The starting design is a 63-residue minibinder that lays its second helix across a largely helical surface of its target, an anti-sigma factor antagonist from Actinomycetes. All structures and effects on binding described here are computed, and none has been measured.

Target sequence: MQESWDGGPESDLGGGPGPADEQLVRIETARRAYSAGMALVVTVTGEIDLLTIDRLRAAVAAGFEDLRDGEILVIDLTPVTFMDSRGLQALVDATQAAQQQREPLRIVVDHTRPVVRPIQVTGLDNVLALFNTVEDAVHAPL

Starting binder: NPPPGSYYTKEELDKLSKKKDELEKQMKEWEKSKEFKEKFEELKAQFDIFKNFVEKQIKLYNQ

Here is the predicted structure of the unmutated complex.
């Protein structure tokens, strides 16, 4: 089930590309122009849990490393359908690391999804910089 | 105004600490409730993330 490249044909000949847990989450990074400036947007689709959290951590770290002068990093969780406490811990860890550089981590959520309610009731909305849209995140004077 | 190593001013940190204390009290009440018992472990884990964050910031402030 855990497979590597496109159709690993020379090994056991049966496997498809990528591990099955990579099909649970997709992470895409793209530069986008907004009226307030340029952003490097990391978009996460699917579920954030024990199986996928290391990919999230790596993508956020890579995003900070890949920033160009004047760009803002935005983590777009709008397409996230589920996130457990390990995912939330990863976002808090990344926020703490960003705070040490005086650059808050900007996170976009769809406030209509059930994933947001636990963040609010547990106080994590006082820690995470949450926005409704990527445009709002880029415009924010943080 | 924040000292070296701290992101938060004292005023911001006092607000965070107060919020943590309020939610800890709520978590203890929810722990006793039959309605929340099945979901309490996950909520507690998420609250502990917030609590640990605040306690770390207090240590950084007083460093």
């Amino acid at each position: 089930m855990q497979e590597s490249w496109d159709g690993g044909p020379e090994s056991d000949l049966g496997g498809g590309p990528g591990p099955a847990d990579e099909q649970l989450v997709r992470i895409e990074t793209a530069r986008r122009a907004y009226s307030a400036g340029m952003a490097l947007v990391v978009t996460v689709t699917g579920e954030i849990d024990l199986l996928t959290i290391d990919r999230l951590r790596a993508a956020v770290a890579a995003g900070f490393e890949d920033l160009r002068d004047g760009e803002i990093l935005v983590i777009d969780l709008t397409p996230v359908t589920f996130m457990d406490s390990r995912g939330l811990q990863a976002l808090v860890d990344a926020t703490q690391a960003a705070q040490q550089q005086r650059e808050p981590l900007r996170i976009v959520v769809d406030h209509t999804r059930p994933v947001v309610r636990p963040i609010q009731v547990t106080g994590l909305d006082n820690v995470l910089a949450l926005f409704n849209t990527v445009e709002d995140a880029v415009h924010a004077p943080l | 105004n924040p000292p070296p190593g701290s992101y938060y001013t004292k005023e911001e940190l006092d607000k965070l600490s107060k919020k943590k204390d309020e939610l800890e009290k709520q978590m203890k009440e929810w722990e006793k409730s039959k309605e929340f018992k099945e979901k309490f472990e996950e909520l507690k884990a998420q609250f502990d993330i917030f609590k640990n964050f605040v306690e770390k910031q207090i240590k950084l402030y007083n460093q």

On binder helix 2, Q46, I49, F50 and F53 cover a patch that includes target L88, V92, T122, L124 and V127, while E42 hydrogen-bonds to the backbone of target S85. L16, on helix 1, rests against target N126. In the binder's N-terminal loop, Y7 and Y8 meet target Q99, and S6 makes a backbone hydrogen bond to target R102. Each mutant is made from, and compared with, the best design so far, called the parent.

## Mutant 1: K56E

K56E, on helix 2, is computed to be roughly neutral, and the parent is retained. Lysine and glutamate alike only graze target Q96, which may be why reversing the charge matters little here.

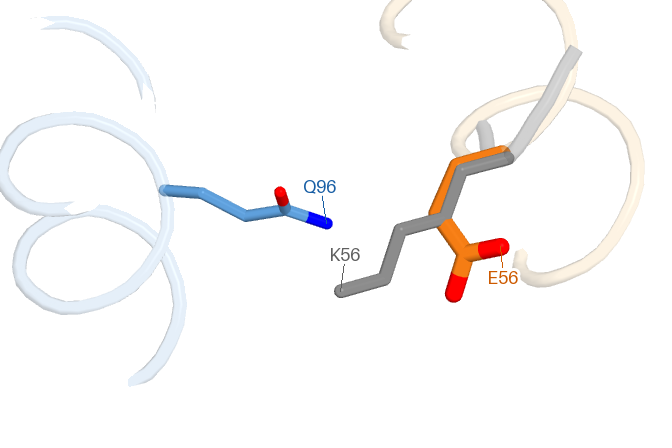
K56E beside target Q96, with the old side chain in gray, the new one in orange and target residues in blue. These views use one predicted model apiece and draw its polar contacts as dashes; a bond that most other predictions lack is treated as absent in the text.

## Mutant 2: S6L/Y8R

The loop substitutions S6L/Y8R are computed to be unfavorable and are dropped. The hydrogen bonds to target R102 and Q99 disappear, as does the packing of the Y8 ring, and neither new residue finds a steady partner. Binder F53 also leaves target V92. A loosened loop is a plausible cause, though neither substitution can be singled out.

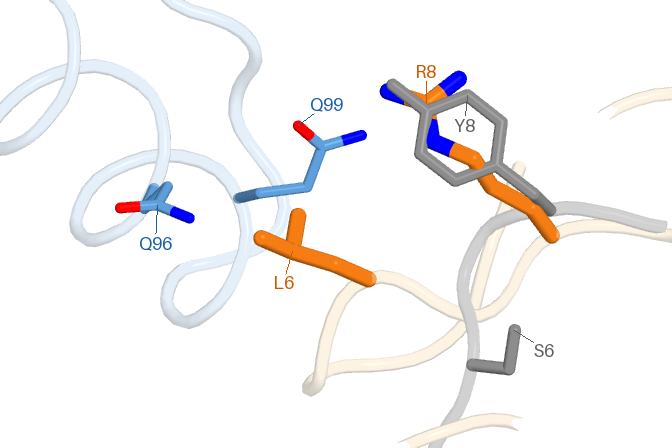
S6L/Y8R near target Q96 and Q99, with the old binder superposed on the new pose.

## Mutant 3: L43Y/K56Y/Q57L

Together, L43Y/K56Y/Q57L on helix 2 are computed to be strongly unfavorable. In the parent, L43 brushes target P118, V121 and T122, while K56 and Q57 just reach target Q96. The mutant cannot be placed reliably on the target, and these light contacts do not explain so large an effect.

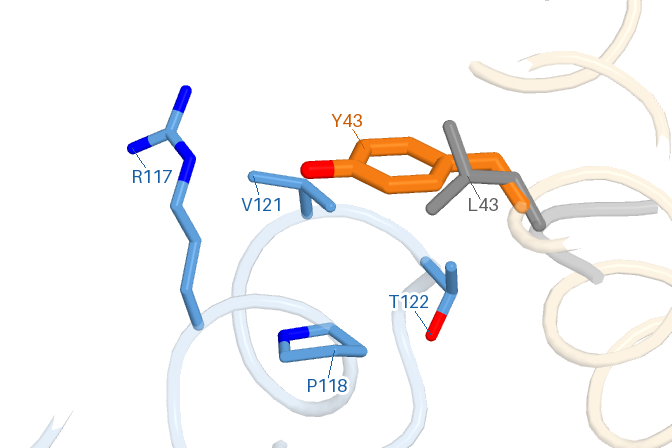
L43Y with target R117, P118, V121 and T122.

## Mutant 4: Q46A

Q46A, in the middle of helix 2, is computed to be favorable and becomes the parent. Glutamine lies against target S85, L88 and T122, whereas alanine reaches only T122. Binder L23 and F47 also settle against T122, and F50 loses target N126. The gain with a smaller side chain suggests that a polar amide is costly to bury in this largely nonpolar site.

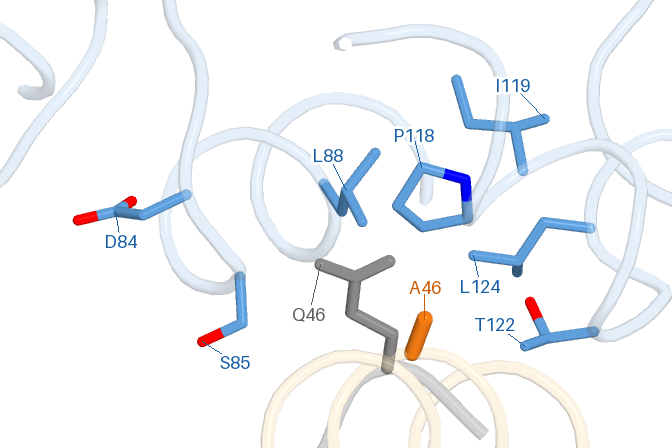
Q46A among target D84, S85, L88, P118, I119, T122 and L124.

## Mutant 5: F47L

At the neighboring position, F47L is computed to be strongly unfavorable. Leucine still meets target T122, as phenylalanine does, although binder I49 loses target L124. The ring may help to seat the helix, but the contacts alone do not account for the size of the penalty.

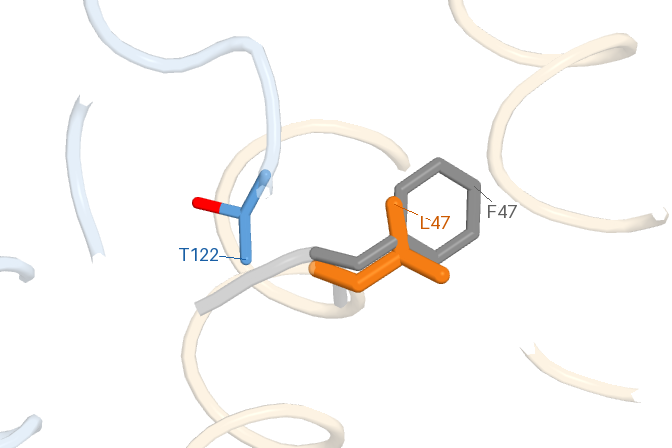
F47L next to target T122.

## Mutant 6: Y7W

The computed effect of Y7W, in the loop, is negligible, so tyrosine stays. Tryptophan keeps the contact with target Q99 and extends to target P104, but the added surface at this edge of the interface appears to bring little.

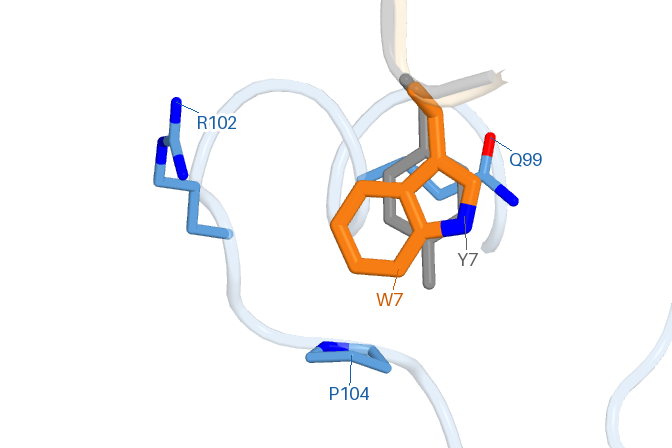
Y7W with target Q99, R102 and P104.

## Mutant 7: F50Q

F50Q is computed to be highly unfavorable. The parent's ring projects from helix 2 onto target G123, L124 and V127, and with glutamine no dependable binding mode emerges. Glycine leaves the target backbone exposed beside aliphatic side chains, a surface that probably suits a flat hydrophobic ring much better than an amide.

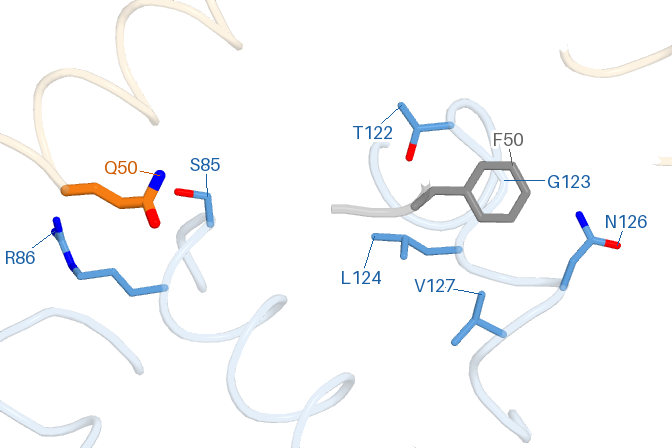
F50Q, overlaid on the parent's pose, with target S85, R86, T122, G123, L124, N126 and V127.

## Mutant 8: L16V

On helix 1, L16V is computed to be unfavorable. Both side chains touch target N126, but the binder loop rearranges: Y8 gives up target Q99 for the backbone of N126, and Y7 gains target T95 and a hydrogen bond to the backbone of target V127. The cost may come from this shift or from valine's lower helix propensity.

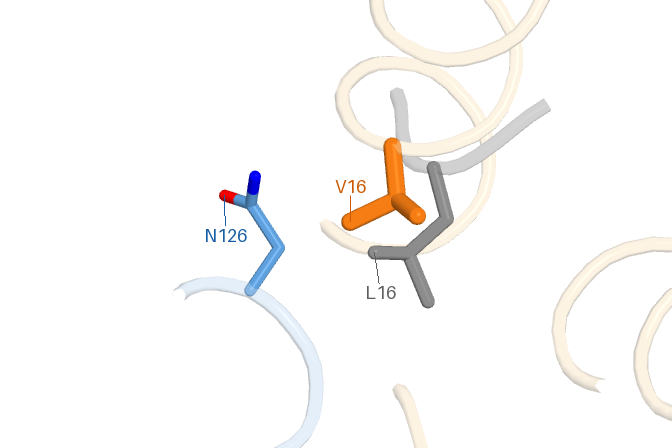
L16V beside target N126.

## Mutant 9: I49L/F53N

The helix 2 pair I49L/F53N is computed to be strongly unfavorable. In the parent, I49 spans target S85, L88, Q89, V92 and L124, and F53 covers target V92, Q96 and V127. The mutant's placement is uncertain. Losing a ring over the valines is a likely factor, but the altered branching at position 49 may also contribute.

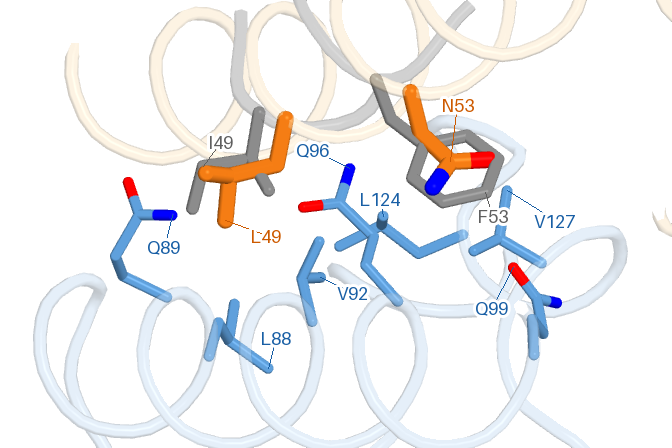
I49L/F53N facing target L88, Q89, V92, Q96, Q99, L124 and V127.

## Mutant 10: E38Y/L43F

E38Y/L43F, also on helix 2, is computed to be favorable, and both substitutions are carried forward. Position 38 has no stable target contact before or after. Leucine 43 lies on target P118 and T122, and phenylalanine extends this to R117 and V121, while binder K56 closes onto target Q96. Broader nonpolar coverage is the more visible explanation, although a contribution from Y38 cannot be excluded.

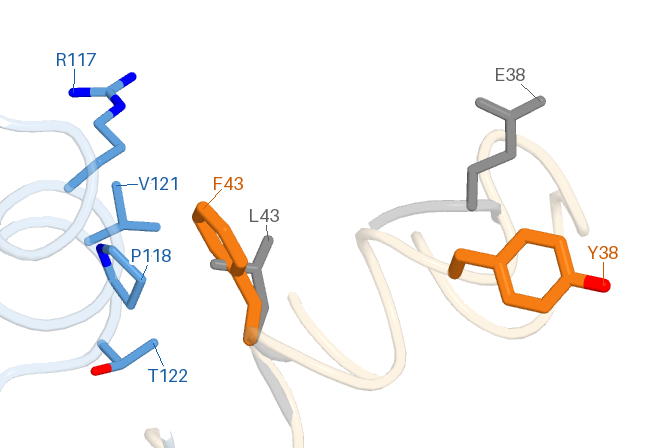
E38Y/L43F with target R117, P118, V121 and T122.

## Mutant 11: F43T

Made in the new parent, F43T is computed to be unfavorable. Threonine loses target R117 and P118 and only skims V121 and T122. This single substitution shows that position 43 matters in its own right, probably because a short, polar side chain cannot cover the patch.

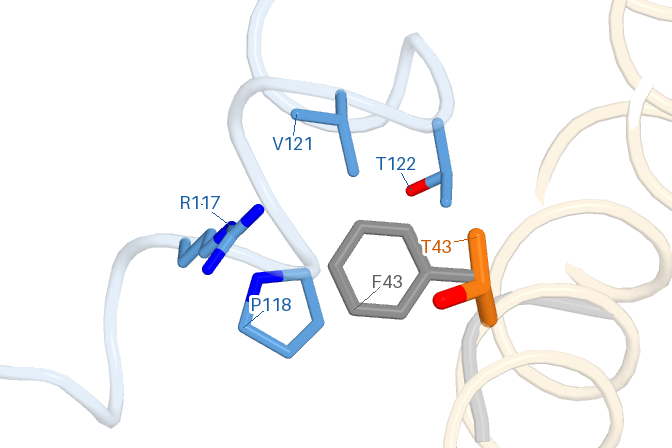
F43T opposite target R117, P118, V121 and T122.

## Mutant 12: E42F/F43N

For E42F/F43N the computed outcome is unfavorable. At position 42, glutamate contacts only target P118, and phenylalanine adds target D84, S85, L88 and V115. However, N43 scarcely reaches the surface that F43 covers, and binder I49 loses target S85. Any benefit from the new ring is apparently outweighed.

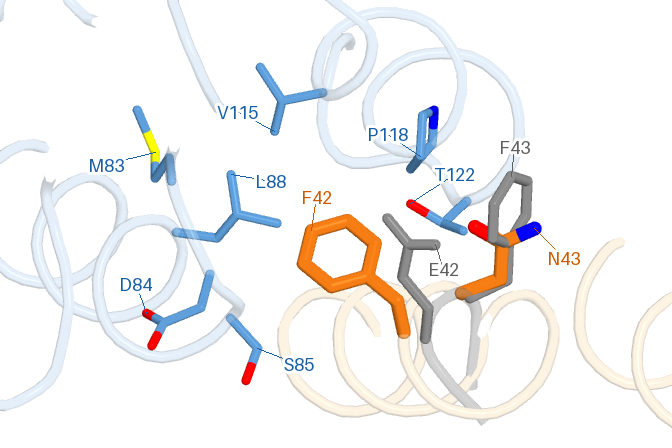
E42F/F43N with target M83, D84, S85, L88, V115, P118 and T122.

## Mutant 13: K56E

Repeated in the current parent, K56E is computed to be unfavorable. Lysine now lies against target Q96, and glutamate largely gives up that contact, although binder I49 regains target L124. The contrast with the neutral result in the starting design suggests that K56 matters once it engages the target.

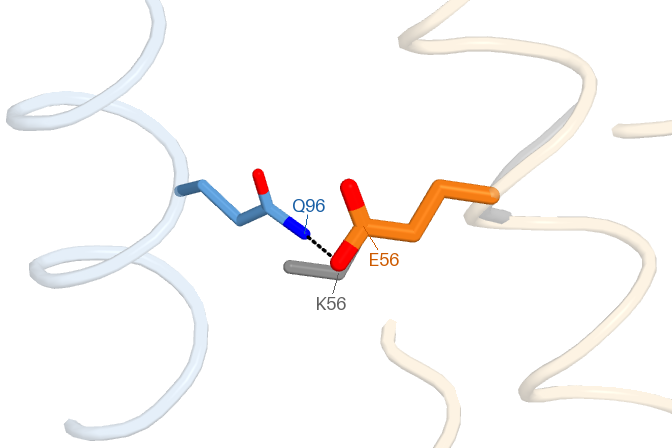
K56E alongside target Q96.

## Mutant 14: F53L

F53L is computed to be unfavorable by a wide margin. Leucine keeps target Q96 and V127 but no longer reaches V92. Binder Y8 loses its hydrogen bond to target Q99 and K56 leaves target Q96, while Y7 gains Q96 and I49 gains target L124. Hydrophobicity alone seems insufficient at position 53, where the ring's reach is probably needed.

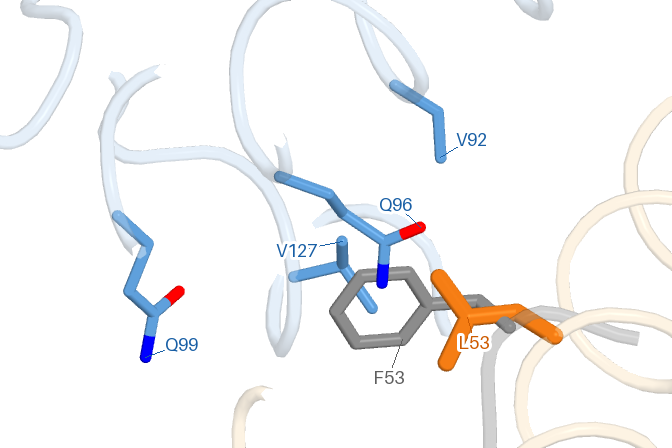
F53L with target V92, Q96, Q99 and V127.

## Mutant 15: Y8Q/F50I/Q57H

Spanning the loop and helix 2, Y8Q/F50I/Q57H is computed to be strongly unfavorable, and no well-defined complex results. The parent's Y8 hydrogen-bonds to target Q99, F50 covers target T122, G123, L124 and V127, and Q57 grazes target Q96. Removal of the ring at position 50 recalls F50Q, but the three effects cannot be separated.

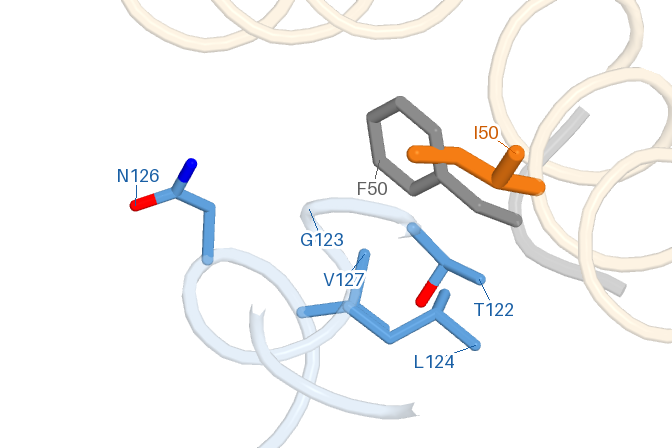
F50I against target T122, G123, L124, N126 and V127.

## Mutant 16: N1Q/M27F/A46L

N1Q/M27F/A46L is computed to be favorable, and all three substitutions are kept. The N-terminal residue still has no steady target contact, and position 27 on helix 1 goes from none to a light touch on target T122. Alanine 46 meets only T122, whereas leucine also reaches target S85, L88, P118 and L124. Binder I49 regains L124, while F43 loses target R117 and F47 loses T122. Leucine plausibly fills the site without glutamine's polar burial cost, although its effect is not isolated.

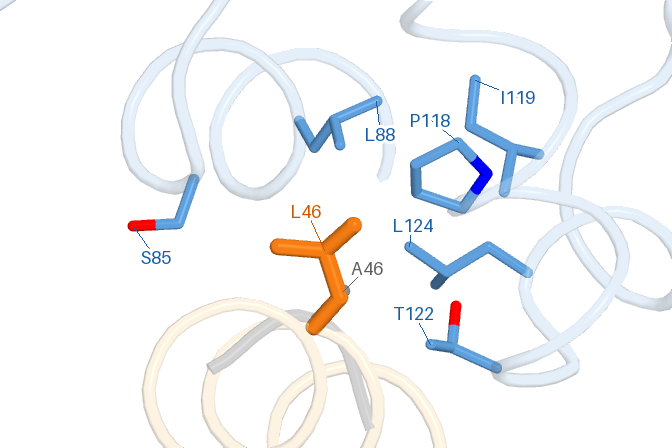
A46L among target S85, L88, P118, I119, T122 and L124.

## The resulting design and the target's preferences

Mutant 16 is the best design overall. It differs from the starting binder by N1Q/M27F/E38Y/L43F/Q46L and is computed to be far more favorable, with a confidently predicted interface.

Final binder: QPPPGSYYTKEELDKLSKKKDELEKQFKEWEKSKEFKYKFEEFKALFDIFKNFVEKQIKLYNQ

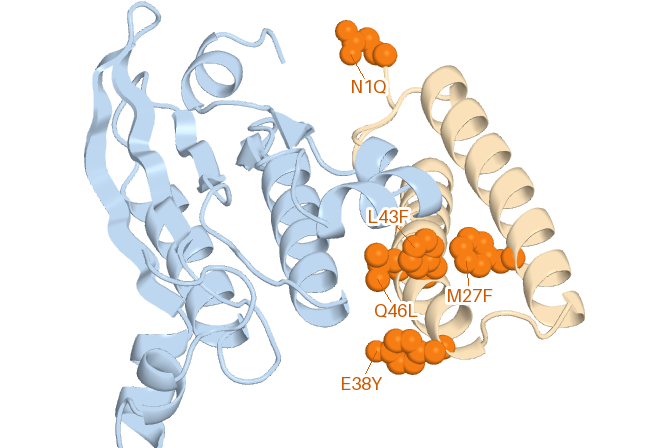
The final complex, with the target in pale blue, the binder in pale orange and side chains that differ from the start as orange spheres.

The predictions favor a continuous hydrophobic face on binder helix 2. Phenylalanine is preferred at position 43 over target P118, V121 and T122, at position 50 over target G123, L124 and V127, and at position 53 over target V92, Q96 and V127. Among these rings, a nonpolar residue suits position 46, with leucine in the best design, and I49 covers target V92 and L124, although it is never varied alone. Phenylalanine is also strongly preferred to leucine at position 47, despite little direct contact.

At the rim, the predictions favor keeping binder S6 and Y8 hydrogen-bonded to target R102 and Q99, L16 against target N126, and K56 against target Q96, while position 7 accepts tyrosine or tryptophan. They disfavor polar side chains within the hydrophobic face, smaller aliphatic replacements for its rings, and glutamate at position 56 once the lysine there is engaged.